# Nanobody variants against a Clostridia DNA helicase

An arginine on a strand near the target's N terminus marked the binding site, next to a helix bearing both acidic and hydrophobic side chains. The target was a DNA helicase from Clostridia, possibly just one domain of it, and the binder was a 126-residue nanobody. All structures and binding effects described here were computed, and none was measured.

Target sequence: MPKILRTDKFVEEFLHLDSKEKKQVIKTLQLLESNPRHPSLQVHRIKGTALWEAYANKDIRVIYEQTGDTLLLLVCGHHDLLKRY

Starting nanobody: QVQLQESGGGLVQAGGSLTLSCAVSGLTVSDNDVGWFRQAPGKEREFVAAITSSGGYTYYTDSVKGRFTISRDNAKNTVFLQMNSLKPEDTAVYYCAAHSEDRTVILFTPGDFAYWGQGTQVTVSS

Backbone model:
Amino acid sequence: MPKILRTDKFVEEFLHLDSKEKKQVIKTLQLLESNPRHPSLQVHRIKGTALWEAYANKDIRVIYEQTGDTLLLLVCGHHDLLKRY
Amino acid sequence: QVQLQESGGGLVQAGGSLTLSCAVSGLTVSDNDVGWFRQAPGKEREFVAAITSSGGYTYYTDSVKGRFTISRDNAKNTVFLQMNSLKPEDTAVYYCAAHSEDRTVILFTPGDFAYWGQGTQVTVSS
Repeated sequence: MPKILRTDKFVEEFLHLDSKEKKQVIKTLQLLESNPRHPSLQVHRIKGTALWEAYANKDIRVIYEQTGDTLLLLVCGHHDLLKRY
Repeated sequence: QVQLQESGGGLVQAGGSLTLSCAVSGLTVSDNDVGWFRQAPGKEREFVAAITSSGGYTYYTDSVKGRFTISRDNAKNTVFLQMNSLKPEDTAVYYCAAHSEDRTVILFTPGDFAYWGQGTQVTVSS
């Protein structure tokens, strides 16, 4: 099971989400920890970077960096706001 | 055994101030994340503010930023929530909570906290 860490930026963005969106991100993090290959996550590498993206829903993304067994959560939020990643 | 005891709640007029205290025993407040949550009648328990063990970073829900301040007194093993410019919408039972040591990701949801106080009522009249 991967060790999941988060940045302060991730928490700041998470706290801006509404209640429903927060629950969806939490579910995404639980799946990343227990079954990172779950199809609903739609995990993929962001082209041109060493970063990974998982889906919390159609609009909400989680962006993270993976080093060995550690996932570092960098940001989350609406897809449009995350374009510069 | 870990115990958290809130105090300082009460009735206050809109625009007023209150200071909540959370006296902790069984763990060291500087070694753990400690937060405040609140629950209004008919609503889910929601995050208000937290202070982290490392570096003493503070986080606030948007509706209280600039009005509430979380702090801690390590010598008294106590965490405080200073509430200024209170609004009727702040009326709730306020709970103190402390993080579980076996968790690696803290997002300040209720599920991240293993230890809870009994709560203290804050009522803000208009």

Residues were numbered sequentially along each chain, not by an antibody scheme. In the starting model, the binder's CDR3 ran from the target's strand (Ile4, Arg6) across a hydrophobic patch (Phe10, Val11, Phe14, Ile26). Binder Tyr59, in CDR2, hydrogen-bonded to target Arg6 and Asp8 and lay against Val11 and Leu15. Framework residues Glu44, Phe47 and Asp62 met target Lys23, Leu15 and His16, respectively. All replacements were in the binder, and each mutant was made from and compared with the reference, the best design up to that point.

Mutant 1. Tyr57Arg + Thr109Val presumably made the binder superior to the reference, here the starting design. In CDR2, Tyr57 had only grazed target Asp8, whereas arginine lay against it and formed salt bridges with both Asp8 and Glu12. In CDR3, Val109 kept threonine's contacts with target Phe14 and Ile26, with a methyl in place of the hydroxyl. Both changes suited their surroundings, so either could have contributed. Both were carried forward.

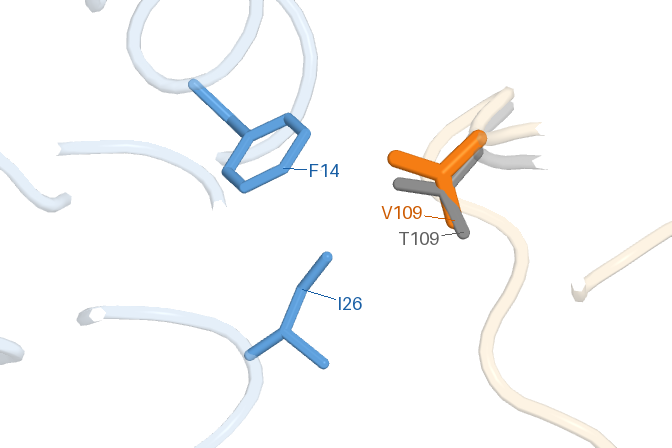
Thr109Val beside target Phe14 and Ile26, with the old side chain in gray, the new one in orange and target residues in blue. In every panel, a dashed line is a polar contact in that particular model; the text counts only contacts that most of the models share.

Mutant 2. Between the reference and Thr52Glu + Val105Leu, the better predicted binder was the mutant. Thr52 in CDR2 had made no lasting contact, while glutamate formed a salt bridge with target Arg6, at the price of sitting near the like-charged Asp8. The longer Leu105 in CDR3 kept valine's contact with target Ile4 and also reached Arg6. Engaging that arginine with both residues may have outweighed the repulsion. This mutant became the reference.

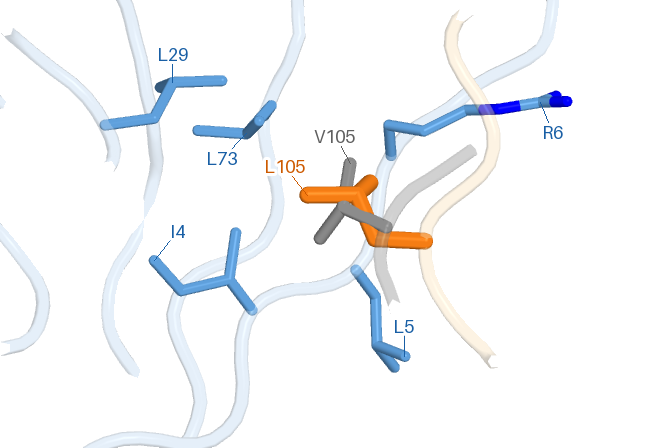
Val105Leu with target Ile4, Leu5, Arg6, Leu29 and Leu73.

Mutant 3. When Leu105Val + Val109Thr was introduced, predicted binding was weakened. The contacts did not explain this: Val105 still met target Ile4 and Arg6, and Thr109 touched Phe14 and Ile26, where the reference's valine now touched only Phe14. Since both replacements restored starting residues, at least one of Leu105 and Val109 appeared to be useful, perhaps for its greater hydrophobicity. Both stayed.

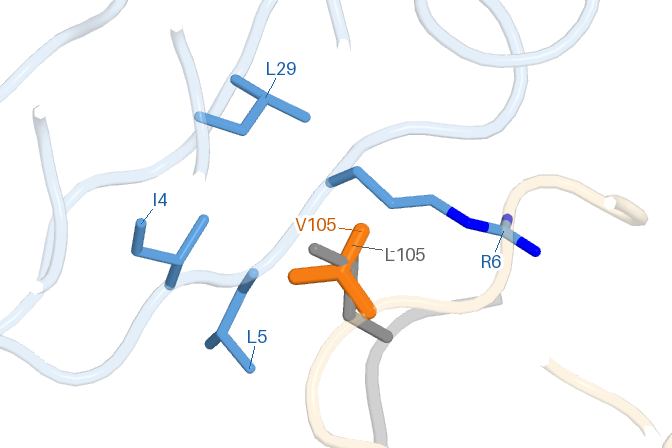
Leu105Val with target Ile4, Leu5, Arg6 and Leu29.

Mutant 4. Given Arg57Tyr + Leu105Phe + Leu107Asp, the model expected greatly diminished binding. The mutant could not be placed reliably on the target, so its contacts were unknown. It gave up Arg57's salt bridges, put a larger ring beside the target's strand, and swapped the leucine lying against target Phe10, Val11 and Phe14 for a carboxylate. Burying a charge in that patch would be costly, although this effect was not isolated.

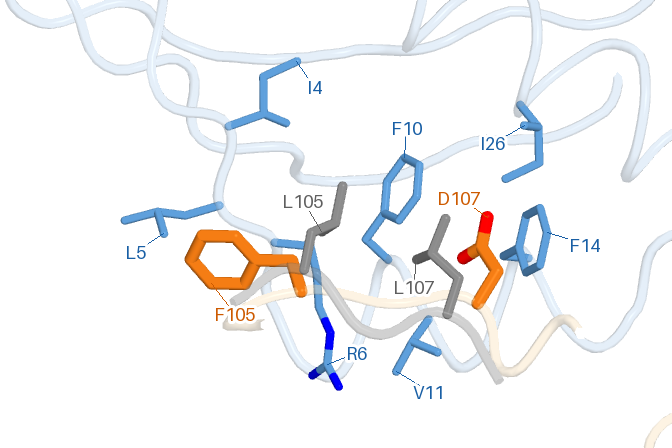
Leu105Phe + Leu107Asp laid onto the reference pose, with target Ile4, Arg6, Phe10, Val11 and Phe14.

Mutant 5. Arg57Gly + Ile106Met + Phe108Leu was compared with the reference, and its predicted binding was judged far worse. Gly57 lost arginine's contacts with target Asp8 and Glu12. Met106 preserved the backbone hydrogen bond to target Arg6, Leu108 touched Val11 and Leu15 as phenylalanine had, and binder Glu44 gained a hydrogen bond to target Ser19. The missing salt bridges were the most visible cost, though the altered CDR3 side chains may also have fitted less well.

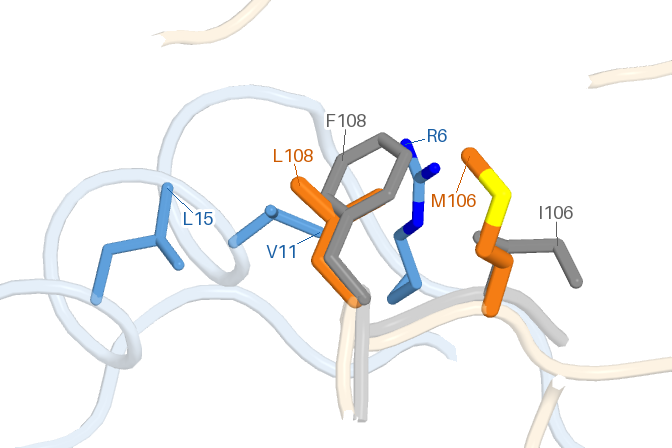
Phe108Leu + Ile106Met with target Arg6, Val11 and Leu15.

Mutant 6. Asn32Tyr + Ser54Arg + Phe108Tyr presumably made the nanobody a better binder than the reference. Positions 32 (CDR1) and 54 (CDR2) had no persistent contact with the target before or after, and Tyr108 covered target Val11 and Leu15 just as phenylalanine had. Elsewhere, binder Glu44 gained a hydrogen bond to target Ser19, and Leu105 reached target Leu73. A small shift in seating may have helped, but no single replacement could be credited. All three entered the reference.

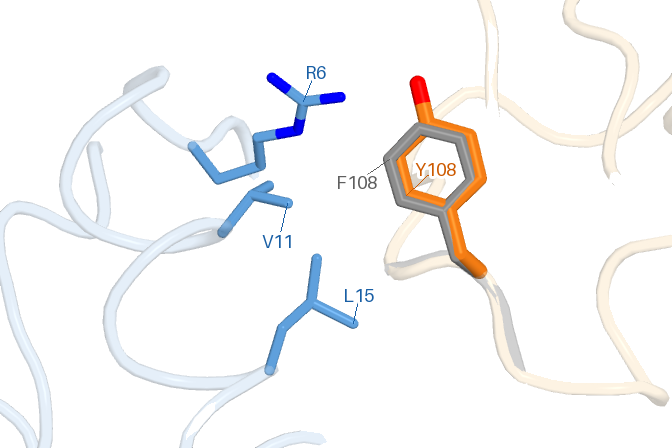
Phe108Tyr with target Arg6, Val11 and Leu15.

Mutant 7. Of the reference and Glu52Tyr + Tyr59Trp + Ile106Glu, the better predicted binder was the reference, by a wide margin. Tyr52 merely brushed target Arg6, losing the salt bridge. Trp59 lay against target Asp8, Val11, Glu12 and Leu15 but lacked tyrosine's hydrogen bond to Asp8. Glu106 kept the backbone bond and made its own salt bridge with Arg6, yet binder Leu105 lost Arg6 and Leu73, and Tyr108 lost Leu15. The new ion pair apparently could not offset the looser fit.

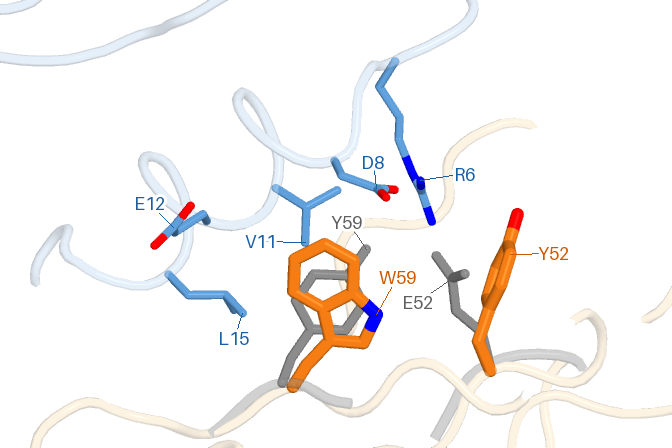
Tyr59Trp + Glu52Tyr with target Arg6, Asp8, Val11, Glu12 and Leu15.

Mutant 8. With Arg57Lys + Tyr108Leu in place, computed binding was weakened. Lys57 still touched target Asp8 but formed its salt bridge with Glu12, whereas the reference's arginine paired with Asp8. Leu108 retained the contacts with target Val11 and Leu15, and binder Tyr59 gained a hydrogen bond to Arg6. With so little lost, the cause was uncertain: arginine's broad guanidinium group, the aromatic ring at 108, or both may have fitted better.

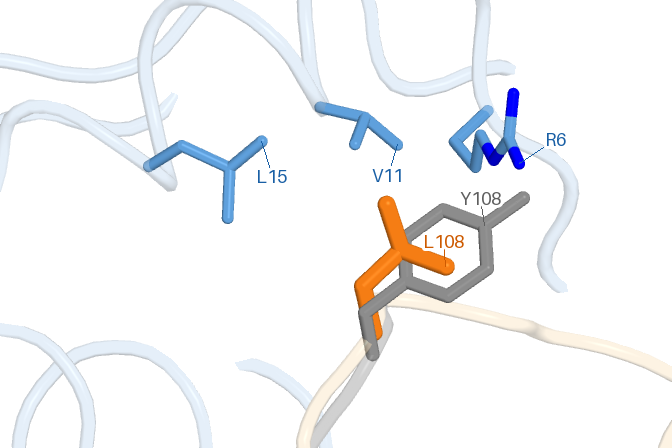
Tyr108Leu with target Arg6, Val11 and Leu15.

Mutant 9. For Asp102Arg + Pro110Glu, the model expected essentially unaltered binding. Neither CDR3 position engaged the target consistently, with either the old or the new side chain. That probably explained why a charge reversal and the loss of a proline made so little difference. The reference was retained.

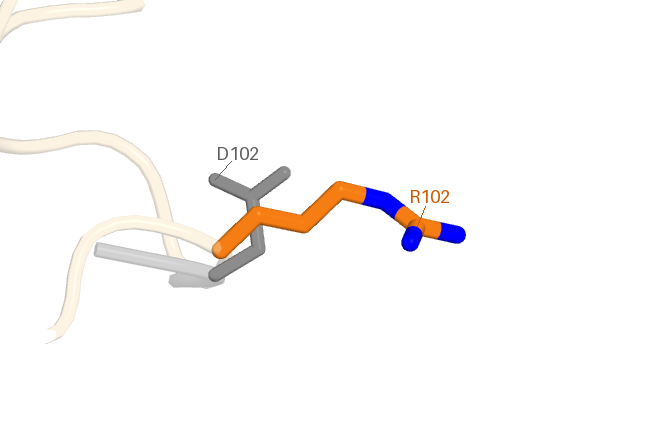
Asp102Arg, with no target residue close enough to be drawn.

Mutant 10. Glu52Lys + Ile106Glu was set against the reference, and its modelled binding was judged far worse. Lys52 put a positive charge next to target Arg6, turning a salt bridge into a likely repulsion. Glu106 again kept the backbone hydrogen bond and paired with Arg6, while binder Leu105 lost target Leu73. As in mutant 7, an acid at 106 did not appear to substitute for one at 52, and it may have been harmful itself.

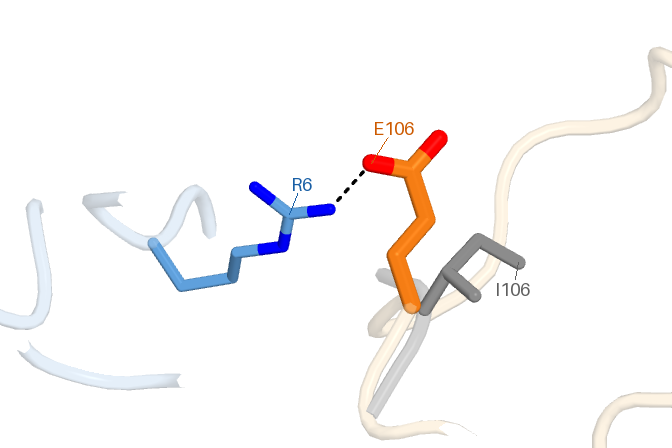
Ile106Glu with target Arg6.

Mutant 11. Ile106Trp + Leu107Ile + Tyr108Trp presumably left the binder far inferior to the reference. No dependable binding arrangement emerged. In the reference, these three residues supplied the backbone bond to target Arg6 and covered Phe10, Phe14, Val11 and Leu15. The replacements were all hydrophobic, so the trouble may have been shape, with two bulky indoles flanking a newly beta-branched residue.

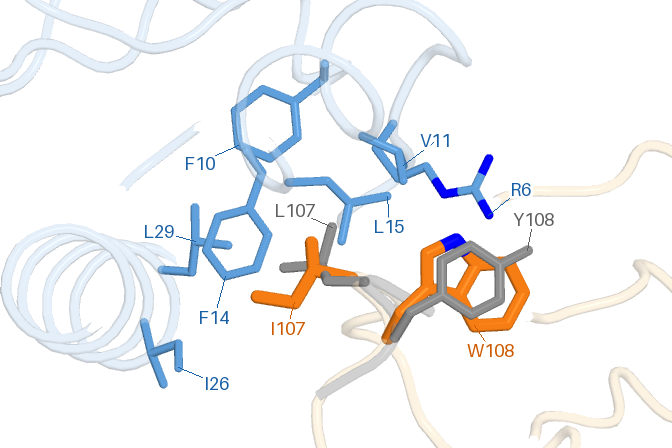
Leu107Ile + Tyr108Trp with target Arg6, Phe10, Val11, Phe14 and Leu15.

Mutant 12. Between the reference and Tyr59Ile + Tyr108Phe, the predictions favored the reference. Tyr59 had hydrogen-bonded to target Asp8 and stretched across Val11, Glu12 and Leu15, while the shorter isoleucine kept only a glancing contact with Leu15. Phe108 met target Val11 and Leu15 as tyrosine had. The contacts pointed toward position 59, although losing the hydroxyl at 108 could also have mattered.

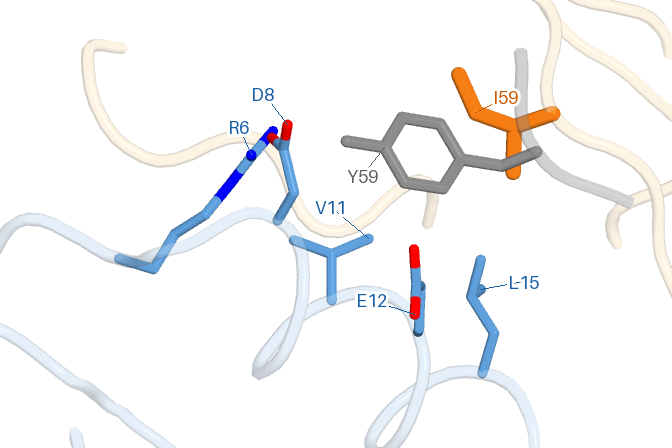
Tyr59Ile with target Arg6, Asp8, Val11, Glu12 and Leu15.

Mutant 13. When Tyr59Glu + Tyr108Ser was introduced, predicted binding was greatly weakened. The model found no convincing way to seat this mutant. Both rings that had covered target Val11 and Leu15 were gone. In the reference pose, serine would offer little nonpolar surface, and Glu59 would bring a negative charge toward target Asp8 and Glu12.

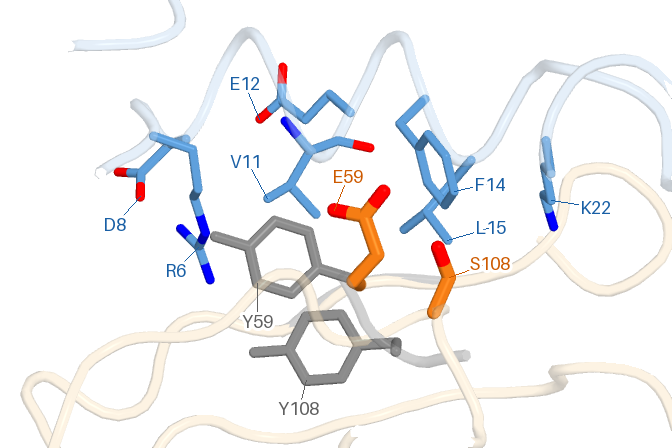
Tyr59Glu + Tyr108Ser laid onto the reference pose, with target Asp8, Val11, Glu12 and Leu15.

Mutant 14. Given Ile106Phe + Leu107Val + Tyr108Thr, the model expected much poorer binding. The mutant's position on the target was too uncertain to assign contacts. Val107 and Thr108 were shorter than the residues they replaced and may have fallen short of target Phe10, Phe14, Val11 and Leu15. Phe106 also added bulk where the loop's backbone had bonded to Arg6.

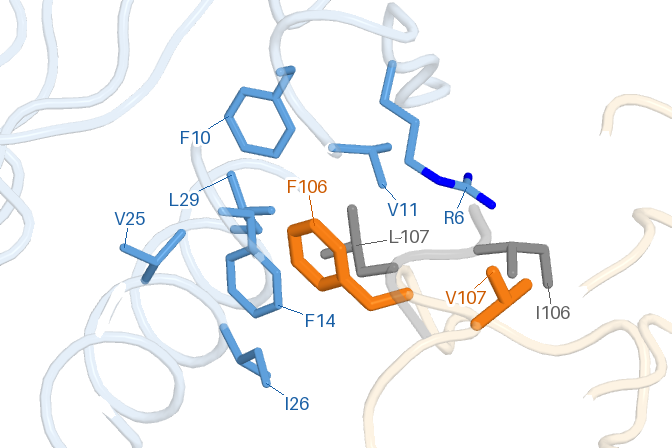
Ile106Phe + Leu107Val with target Arg6, Phe10, Val11, Phe14 and Ile26.

Mutant 15. Asp102Arg + Ala114Gly was compared with the reference, and its predicted binding was judged about equivalent. Both CDR3 positions stayed out of regular contact with the target. Together with mutant 9, this suggested that the charge at 102 mattered little. Neither replacement was adopted.

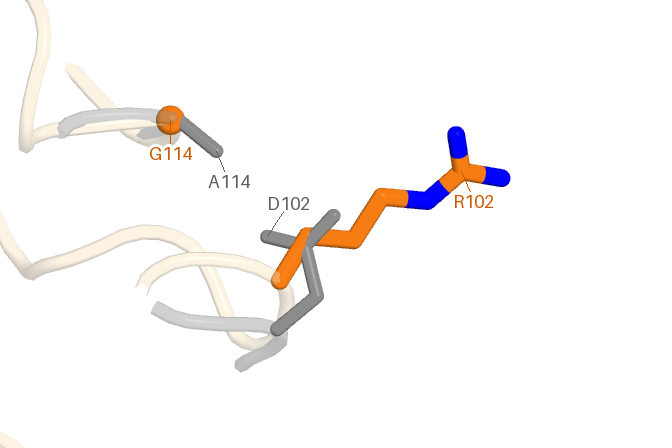
Asp102Arg + Ala114Gly, with no target residue near enough to be drawn.

Mutant 16. Leu105Asp + Ile106Arg + Leu107Met presumably made the binder much weaker than the reference. The model gave no trustworthy complex. Asp105 removed the leucine that had lain against target Arg6 and Leu73, Arg106 would have put a like charge near Arg6, and a more flexible methionine replaced the leucine on Phe10 and Phe14. The two new charges were plausible causes, but their effects could not be separated from methionine's.

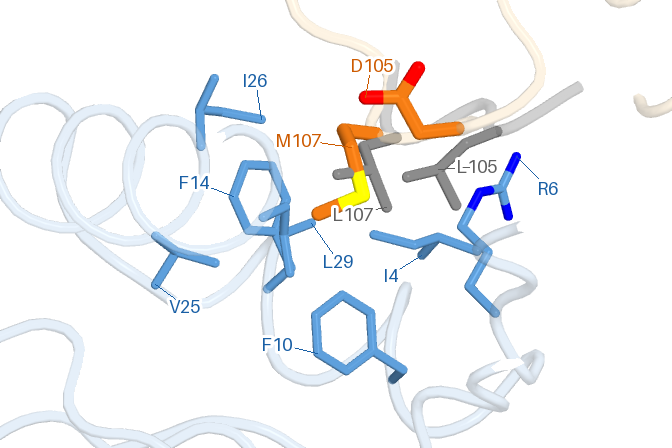
Leu107Met + Leu105Asp with target Ile4, Arg6, Phe10 and Phe14.

Mutant 17. Of the reference and Arg57Asn + Tyr59Asp, the reference was by far the better predicted binder. The mutant had no well-defined placement. Neutral Asn57 could not reproduce the salt bridge to target Asp8. Asp59 removed the ring spanning target Val11, Glu12 and Leu15 and would have faced the helix's acids with another acid, a likely repulsion.

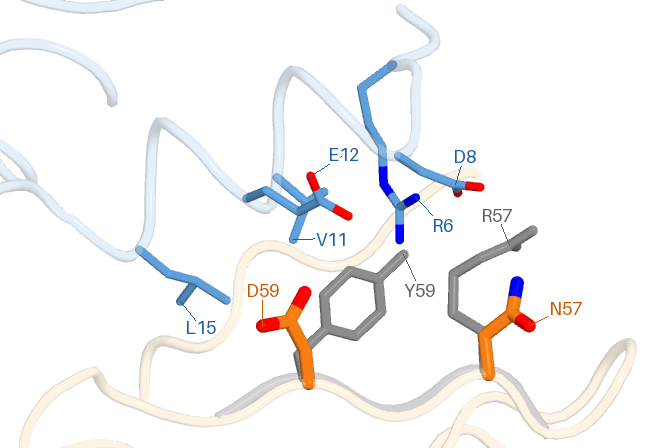
Tyr59Asp + Arg57Asn laid onto the reference pose, with target Arg6, Asp8, Val11, Glu12 and Leu15.

The best design overall was mutant 6, which carried Asn32Tyr + Thr52Glu + Ser54Arg + Tyr57Arg + Val105Leu + Phe108Tyr + Thr109Val. It was predicted to bind far better than the starting nanobody, with moderate confidence in the modelled interface.

Final nanobody: QVQLQESGGGLVQAGGSLTLSCAVSGLTVSDYDVGWFRQAPGKEREFVAAIESRGGRTYYTDSVKGRFTISRDNAKNTVFLQMNSLKPEDTAVYYCAAHSEDRTLILYVPGDFAYWGQGTQVTVSS

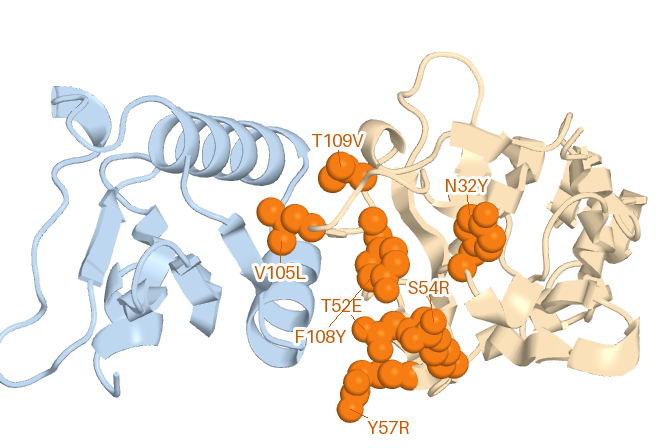
The whole final complex, with the target in pale blue, the binder in pale orange and the side chains that differ from the start as orange spheres.

On this target, the predictions favored a CDR2 that matched the local charges: glutamate at 52 for target Arg6, arginine at 57 for Asp8, and tyrosine at 59 to hydrogen-bond to Asp8 while covering Val11, Glu12 and Leu15. In CDR3 they favored largely nonpolar side chains of the right shape: Leu105 against target Arg6 and Leu73, Ile106 with its backbone bonded to Arg6, Leu107 on Phe10 and Phe14, Tyr108 on Val11 and Leu15, and Val109 on Phe14. Framework Glu44, Phe47 and Asp62 added contacts but were never varied, while binder positions 102, 110 and 114 tolerated the replacements tried.

Because every mutant combined replacements, these preferences were inferences. The predictions argued against a positive charge at 52, losing the arginine at 57, an acid or a short side chain at 59, charges at 105 to 107, and much larger or smaller residues at 106 to 108.